# Mutations in a nanobody modelled against a Rieske domain-containing protein

Target, a Rieske domain-containing protein from Marinilabiliales: MKLNRRKFIKRTLIALATVEAFFLLRGSVNKVDTSSGTTELFNAGKATAFDKNKLYPFLTGQFFLKRFEDGGFLAMSFKCTHLGCVVNTNSKTGGFNCPCHASQFNKFGEVLSAPATRPLDYFPITIEKGELLIDTRKPIRRSSFNKSQLTYL

Starting binder, a 126-residue nanobody: EVQLLESGGGLVQAGDSLRLSCAASGRTSSIYTMGWFRQAPGKEREFVAAILLLVGFAYYADSVKGRFTISRDNAKNTVYLQMNSLKPEDTAIYYCAADVNAPDFVPSKPEDYNYWGQGTQVTVSS

Predicted complex (target, then binder):
Amino acid sequence: MKLNRRKFIKRTLIALATVEAFFLLRGSVNKVDTSSGTTELFNAGKATAFDKNKLYPFLTGQFFLKRFEDGGFLAMSFKCTHLGCVVNTNSKTGGFNCPCHASQFNKFGEVLSAPATRPLDYFPITIEKGELLIDTRKPIRRSSFNKSQLTYL
Amino acid sequence: EVQLLESGGGLVQAGDSLRLSCAASGRTSSIYTMGWFRQAPGKEREFVAAILLLVGFAYYADSVKGRFTISRDNAKNTVYLQMNSLKPEDTAIYYCAADVNAPDFVPSKPEDYNYWGQGTQVTVSS
């Protein structure tokens, strides 16, 4: 949960109040990653917040999280595997359509029509204290969907 | 600055359909989500539907699922709300809203939205 958009304004005000302490650090900023509860991982929140057979887009992480009927989770990249355009969701099929060259993908991210030739990448998921942590820096290429790609509670 | 202009409201009978439009102007490239809220007399503003513009993902309040459809035309910076099978309890002022922050999760509360239109009245008579 949470990129706090309003926190940015408060941070600016706090930074002004500490300007005397930072004269040696002019132009240097140590950004706090507020989008994750674990360093370098995207925290999607409690696994119990996600219903089966529903898709959950995370724009800042650039992935779709899906919990399938058997309870398994998959974090699928937004990026079409042809040339990297962002795919659109298709609510009728549960799949995805690329607007650039009309590639189509099913609900598992597998190709239904060219020009894409492989499924959408997925990201590793780790579960800690019931929360889903997604490593968005490690897209995993695949040739097909299989259940070993799902993460279970 | 983002400006939102709603249109398409009116008086209809129960069971009828109506299509609302919301055209965005100004700094439209900053918009991540556009949505619809409604406010009936004496009630708080409530979420109706929204769409994430980048991926075309639409989501709805339970009270309108199956009857209302939100869609977008990114080339025109416009979203539409197709309202079918209207009921008297759908009577309200319908407001278009835009969120210019990148959401981690789908925004569904009025405070999640930065810009608002002036609203368009929808009245459904029995």
């Amino acid at each position: 949960m949470k990129l706090n958009r309003r926190k940015f304004i408060k941070r600016t005000l706090i930074a002004l109040a500490t300007v005397e302490a930072f004269f040696l650090l002019r132009g240097s900023v140590n950004k706090v990653d507020t989008s994750s509860g674990t360093t370098e991982l995207f925290n999607a929140g409690k696994a119990t917040a996600f219903d089966k057979n529903k898709l959950y887009p995370f724009l800042t992480g650039q992935f779709f999280l899906k919990r399938f009927e058997d309870g398994g989770f998959l974090a699928m990249s937004f990026k079409c595997t042809h040339l990297g355009c962002v795919v659109n969701t298709n609510s009728k099929t549960g799949g995805f359509n690329c607007p650039c060259h009309a590639s189509q993908f099913n609900k598992f991210g597998e190709v239904l029509s060219a020009p894409a030739t492989r499924p959408l990448d997925y990201f590793p998921i780790t579960i800690e204290k019931g929360e889903l942590l997604i490593d968005t820096r490690k897209p995993i290429r695949r040739s097909s969907f299989n259940k070993s790609q799902l993460t279970y509670l | 600055e983002v400006q939102l202009l709603e249109s398409g409201g009116g008086l209809v009978q129960a069971g009828d359909s109506l299509r609302l439009s919301c055209a965005a102007s100004g700094r439209t490239s900053s918009i991540y989500t556009m949505g619809w809220f409604r406010q009936a007399p004496g009630k708080e503003r409530e979420f109706v539907a929204a769409i994430l513009l980048l991926v075309g993902f639409a989501y709805y309040a339970d009270s309108v699922k199956g009857r209302f459809t939100i869609s977008r035309d990114n080339a025109k910076n416009t979203v539409y709300l197709q309202m079918n099978s209207l009921k008297p309890e759908d009577t309200a002022i319908y407001y278009c809203a835009a969120d210019v922050n990148a959401p981690d999760f789908v925004p569904s509360k009025p405070e999640d939205y930065n810009y608002w239109g002036q609203g368009t009245q929808v009245t459904v008579s029995s």

Numbering is sequential along each chain. Every structure and effect reported here was computed, not measured.

The site was largely hydrophobic, comprising target strand residues L55, P57, F64, N88 and T89, helical L59 and T60, and loop residues F78 and V86. Binder CDR2 supplied most of the starting contacts. Binder Y32 and P103 also lay against target L59, while D104 and framework R72 hydrogen-bonded to target T60 and N88, respectively. The starting design served as the initial running best.

## L52K and D104N

Binder L52, in CDR2, rested on target P57 and L59, and D104, in CDR3, hydrogen-bonded to T60. Following L52K and D104N, the binder was predicted to bind much more weakly. No reliable pose emerged. A charged lysine probably suited the nonpolar patch poorly, although D104N may have contributed.

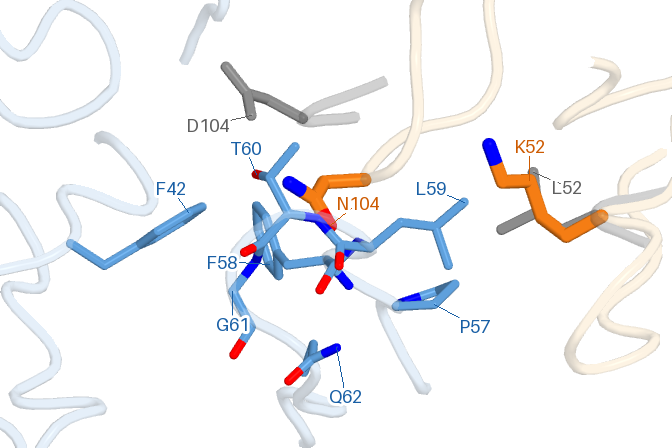
L52K and D104N overlaid on the earlier pose near target P57, L59 and T60, with old side chains gray, new ones orange and target residues blue. These views use one predicted model apiece and draw its polar contacts as dashes; the text goes by what most predictions agree on, which may be fewer bonds.

## L52W

The same leucine, against target P57 and L59, was changed to tryptophan alone. The variant's predicted affinity came out far behind the running best, and its placement was uncertain. Hydrophobicity was apparently insufficient, perhaps because the indole was too large.

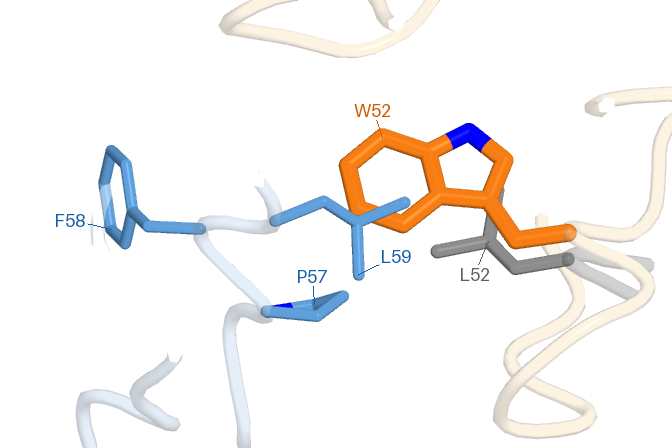
L52W beside target P57, F58 and L59.

## L52P and E111R

Binder L52 became proline, and E111, a CDR3 residue without steady target contact, became arginine. Incorporating both sharply reduced predicted affinity and left no dependable pose. Proline may have distorted CDR2 and lost the packing on target P57 and L59, but the charge reversal was not tested separately.

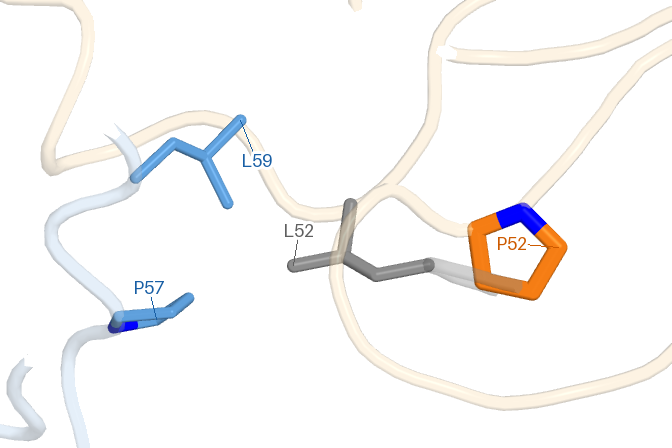
L52P beside target P57 and L59.

## V55I and N101Q

Binder V55, in CDR2, contacted target F64 and F78 and formed a backbone hydrogen bond with T89; N101, in CDR3, had no consistent partner. In the model, V55I and N101Q left the binder binding less tightly. In a shifted pose, I55 kept those contacts and reached P57 and L59, while Q101 grazed target R6 and K10. The added contacts did not explain the loss.

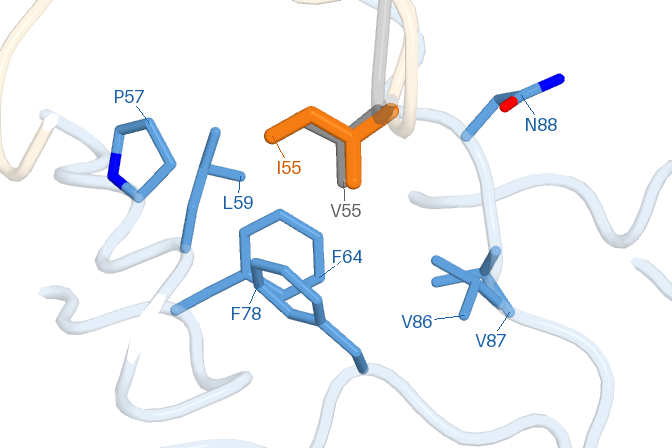
V55I among target P57, L59, F64 and F78.

## F105Y

Binder F105, in CDR3, made no steady target contact. Following F105Y, predicted binding was about as strong as before, and the mutation was not retained. The pose moved: Y105 met target R5, binder L54 and Y59 reached target L59 and K2, and D99 formed a salt bridge with R6. These contacts apparently brought no net benefit.

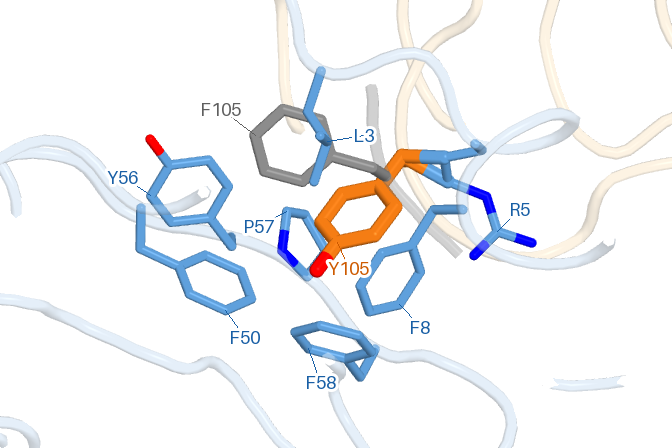
F105Y near target R5, F50 and Y56.

## F57L and D112R

Binder F57, in CDR2, lay across target L55, P57 and T89, whereas D112, in CDR3, had no stable contact. The computed affinity of the F57L/D112R variant fell behind the running best. L57 no longer reached L55, and R112 found no partner. As the pose shifted, binder P103 met T60, but G56 lost its hydrogen bond to T89. Leucine plausibly covered this surface less well than a ring, although D112R could share responsibility.

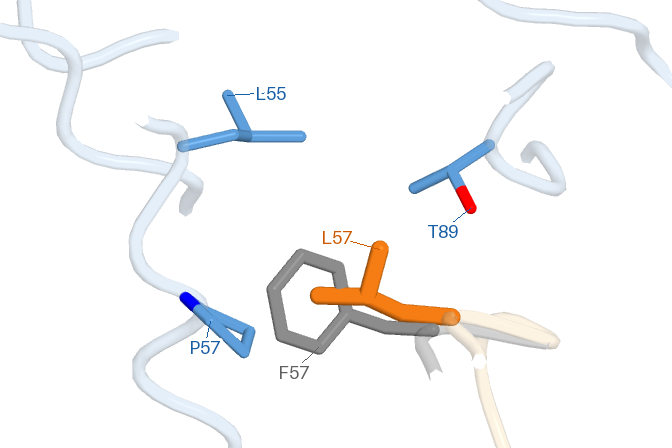
F57L beside target L55, P57 and T89.

## D99L

Binder D99, in CDR3, did not consistently touch the target. Incorporating D99L did not appreciably alter predicted affinity, and it was not kept. The pose changed, but leucine also remained unengaged, suggesting that the charge mattered little.

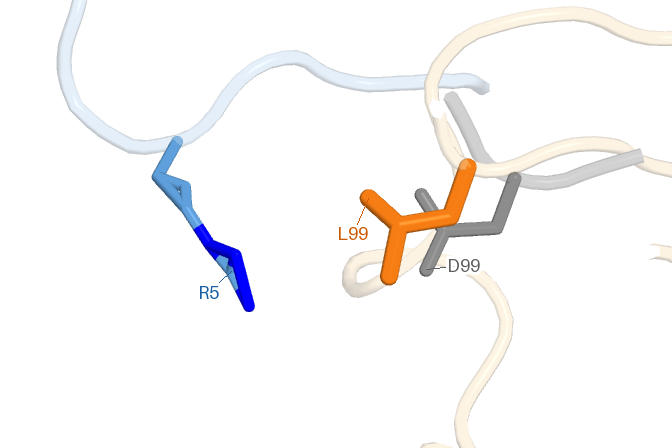
D99L near target R5.

## D99N

The same unengaged aspartate became its neutral amide. D99N was expected to leave the binder binding about as tightly, so the running best stood. N99 made no steady contact, although binder F105 now touched target F50. Position 99 again appeared tolerant.

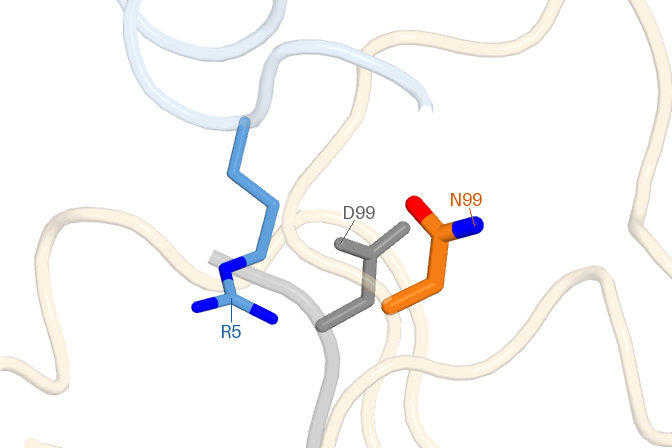
D99N near target R5.

## F105G

Binder F105, without a steady partner in the running best, lost its side chain. Following F105G, the binder was predicted to bind more strongly, and this variant became the running best. The pose shifted, yet glycine made no steady contact, so direct interactions did not explain the gain. Removing a ring, which tyrosine had preserved, may have let CDR3 settle differently.

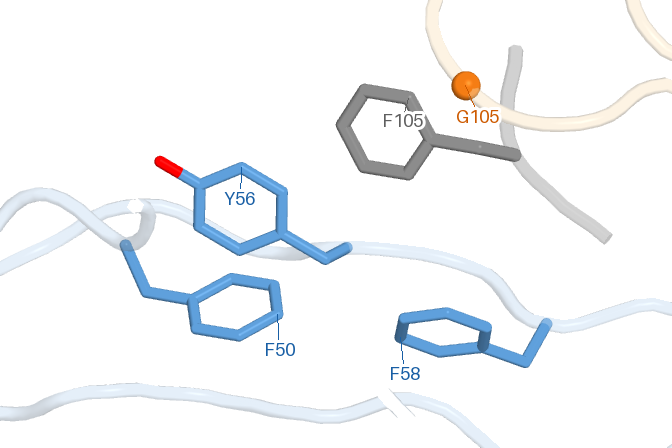
F105G near target F50, Y56 and F58.

## L52N

Binder L52, on target P57 and L59, became asparagine. The variant's modelled affinity came out behind the running best. N52 kept L59 but lost P57, and binder V55 lost L59 in the altered pose. New contacts from binder P103 and D104 to target F58, L59 and T60 did not compensate. A small polar group probably covered the patch poorly.

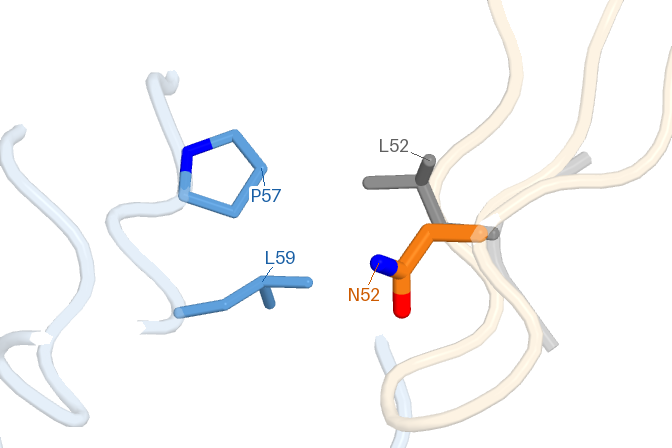
L52N beside target P57 and L59.

## F57R

Binder F57, spanning target L55, P57 and T89, became arginine. Incorporating F57R greatly reduced predicted affinity, and the binder could not be placed reliably. A flexible, charged side chain was probably a poor substitute for a ring on this mostly nonpolar surface.

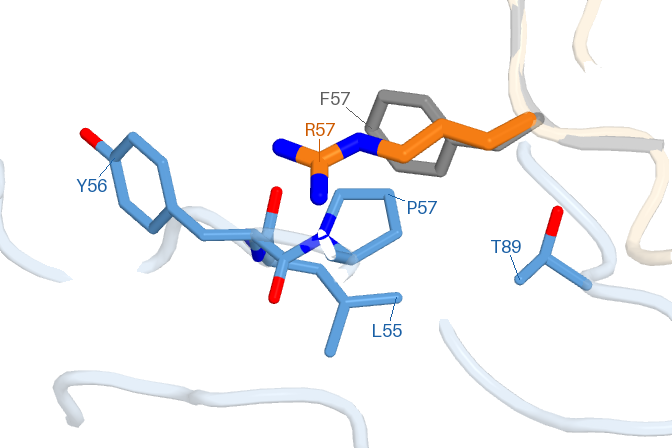
F57R overlaid on the earlier pose near target L55, P57 and T89.

## A102L

Binder A102, in CDR3, only brushed target T60. A102L left the binder with tighter predicted binding and was carried forward alongside F105G. L102 packed against target L59 and T60. In the new pose, binder P103 and D104 hydrogen-bonded to the L59 backbone and D104 met F58, although V55 lost F78. The longer side chain likely helped seat CDR3 against the helix.

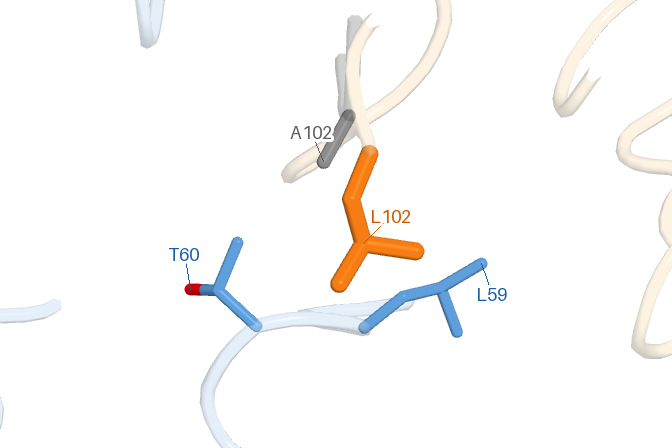
A102L beside target L59 and T60, with the old binder overlaid on the new pose.

## L52F and V106Y

Binder L52 still contacted target P57 and L59, while V106, in CDR3, had no steady partner. Following L52F and V106Y, the binder was predicted to bind more strongly, and both joined the running best. F52 kept leucine's contacts. Y106 lay against target K54 and Y56 and hydrogen-bonded to the L55 backbone, and the pose shift separated binder K65 from the like-charged K54. Any of these changes could have helped, and neither mutation was tested alone.

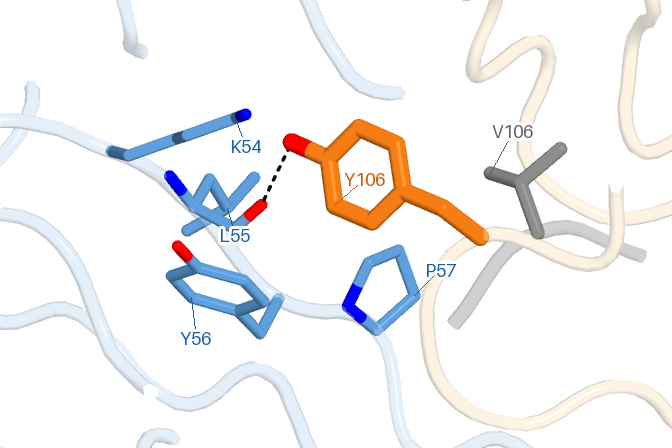
V106Y beside target K54, L55 and Y56, with the old binder overlaid on the new pose.

## Y32Q and V55Q

Binder Y32, in CDR1, no longer had a steady contact, whereas V55 touched target L59 and F64 and bonded to the T89 backbone. The predicted affinity of the Y32Q/V55Q variant fell far behind the running best, with no trustworthy pose. A polar amide in valine's hydrophobic niche was a likely cause, though Y32Q may also have mattered.

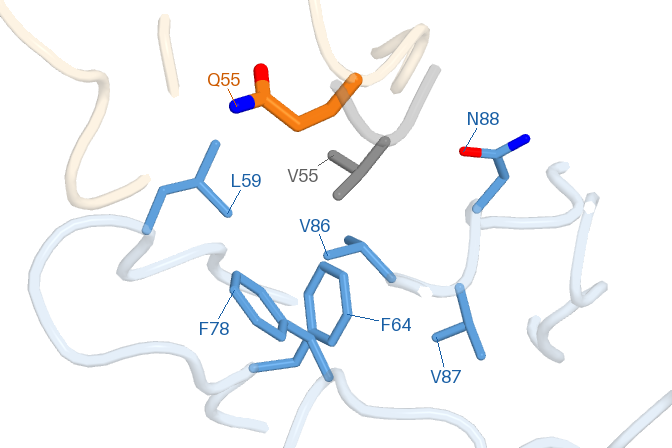
V55Q among target L59, F64, F78 and V86.

## L102A

Binder L102, now resting on target T60, was returned to alanine. Incorporating L102A reduced predicted affinity, so leucine stayed. A102 scarcely reached T60 and the pose moved. Binder P103 lost its backbone bond to L59, D104 lost F58, and V55 traded L59 for P57, while Y32 met L59 and T60. The reversal supported a role for leucine in positioning CDR3.

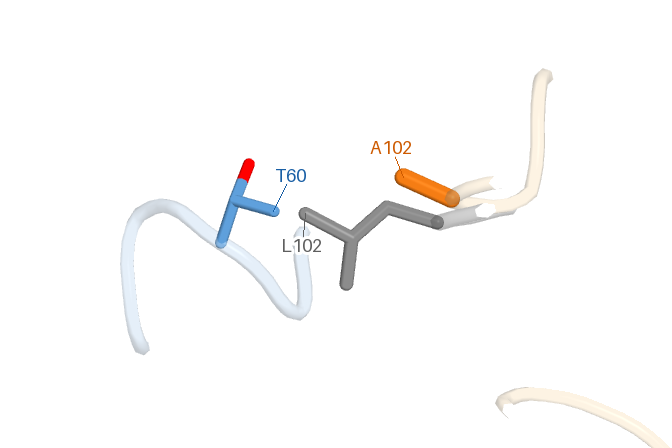
L102A beside target T60, with the old binder overlaid on the new pose.

## L54T and D99L

Binder L54, in CDR2, contacted target L59, F78 and V86, while D99 remained unengaged. L54T and D99L were predicted to leave the binder binding less tightly and were not adopted. In a shifted pose, T54 only skimmed L59 and N88, and L99 found no partner, although V55 gained a hydrogen bond to T89. Because D99L had been neutral in an earlier background, lost hydrophobic packing at 54 was the likelier cause.

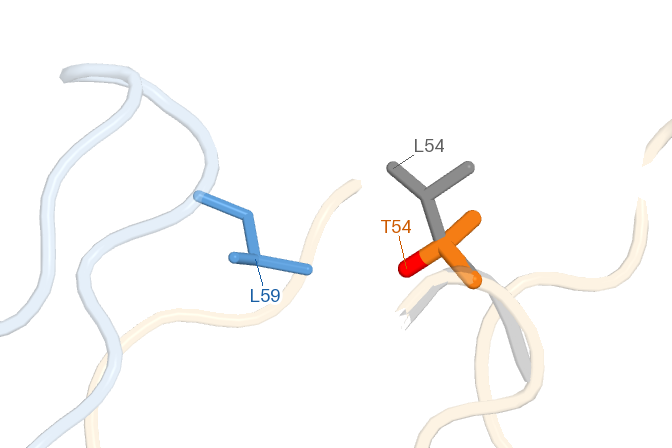
L54T beside target L59, with the old binder overlaid on the new pose.

## The final design and the target's preferences

The best design carried L52F, A102L, F105G and V106Y. Its interface was modelled with confidence, and its predicted binding far exceeded that of the start.

Final sequence: EVQLLESGGGLVQAGDSLRLSCAASGRTSSIYTMGWFRQAPGKEREFVAAIFLLVGFAYYADSVKGRFTISRDNAKNTVYLQMNSLKPEDTAIYYCAADVNLPDGYPSKPEDYNYWGQGTQVTVSS

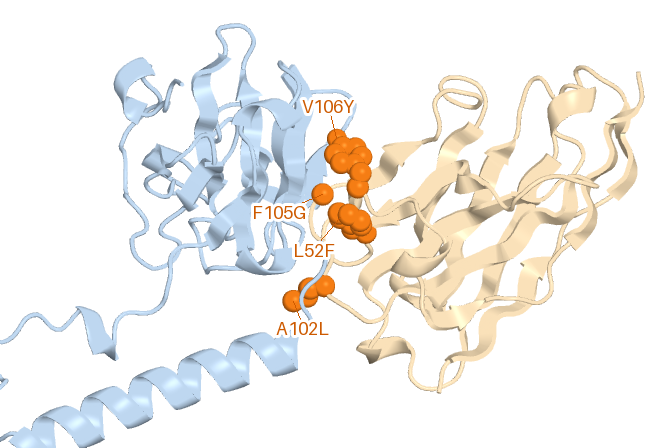
The final complex, with the target pale blue, the binder pale orange and the mutated side chains as orange spheres.

The predictions favored a hydrophobic CDR2: phenylalanine or leucine at 52 against target P57 and L59, L54 against L59, F78 and V86, V55 against L59 and F64, and aromatic F57 across L55, P57 and T89. The V55 backbone and framework R72 added hydrogen bonds to target T89 and N88.

In CDR3, they favored leucine over alanine at 102, beside target T60, and glycine over a ring at 105. Binder P103, D104 and G105 hydrogen-bonded along the target backbone at P57, L59 and T60, and Y106 extended the interface to K54, L55 and Y56. Position 99 appeared permissive.

The changes to avoid were charged or polar side chains at the hydrophobic CDR2 positions, tryptophan or proline at 52, and possibly isoleucine at 55 or leucine at 57. Of these, only L52W, L52N and F57R were tested alone.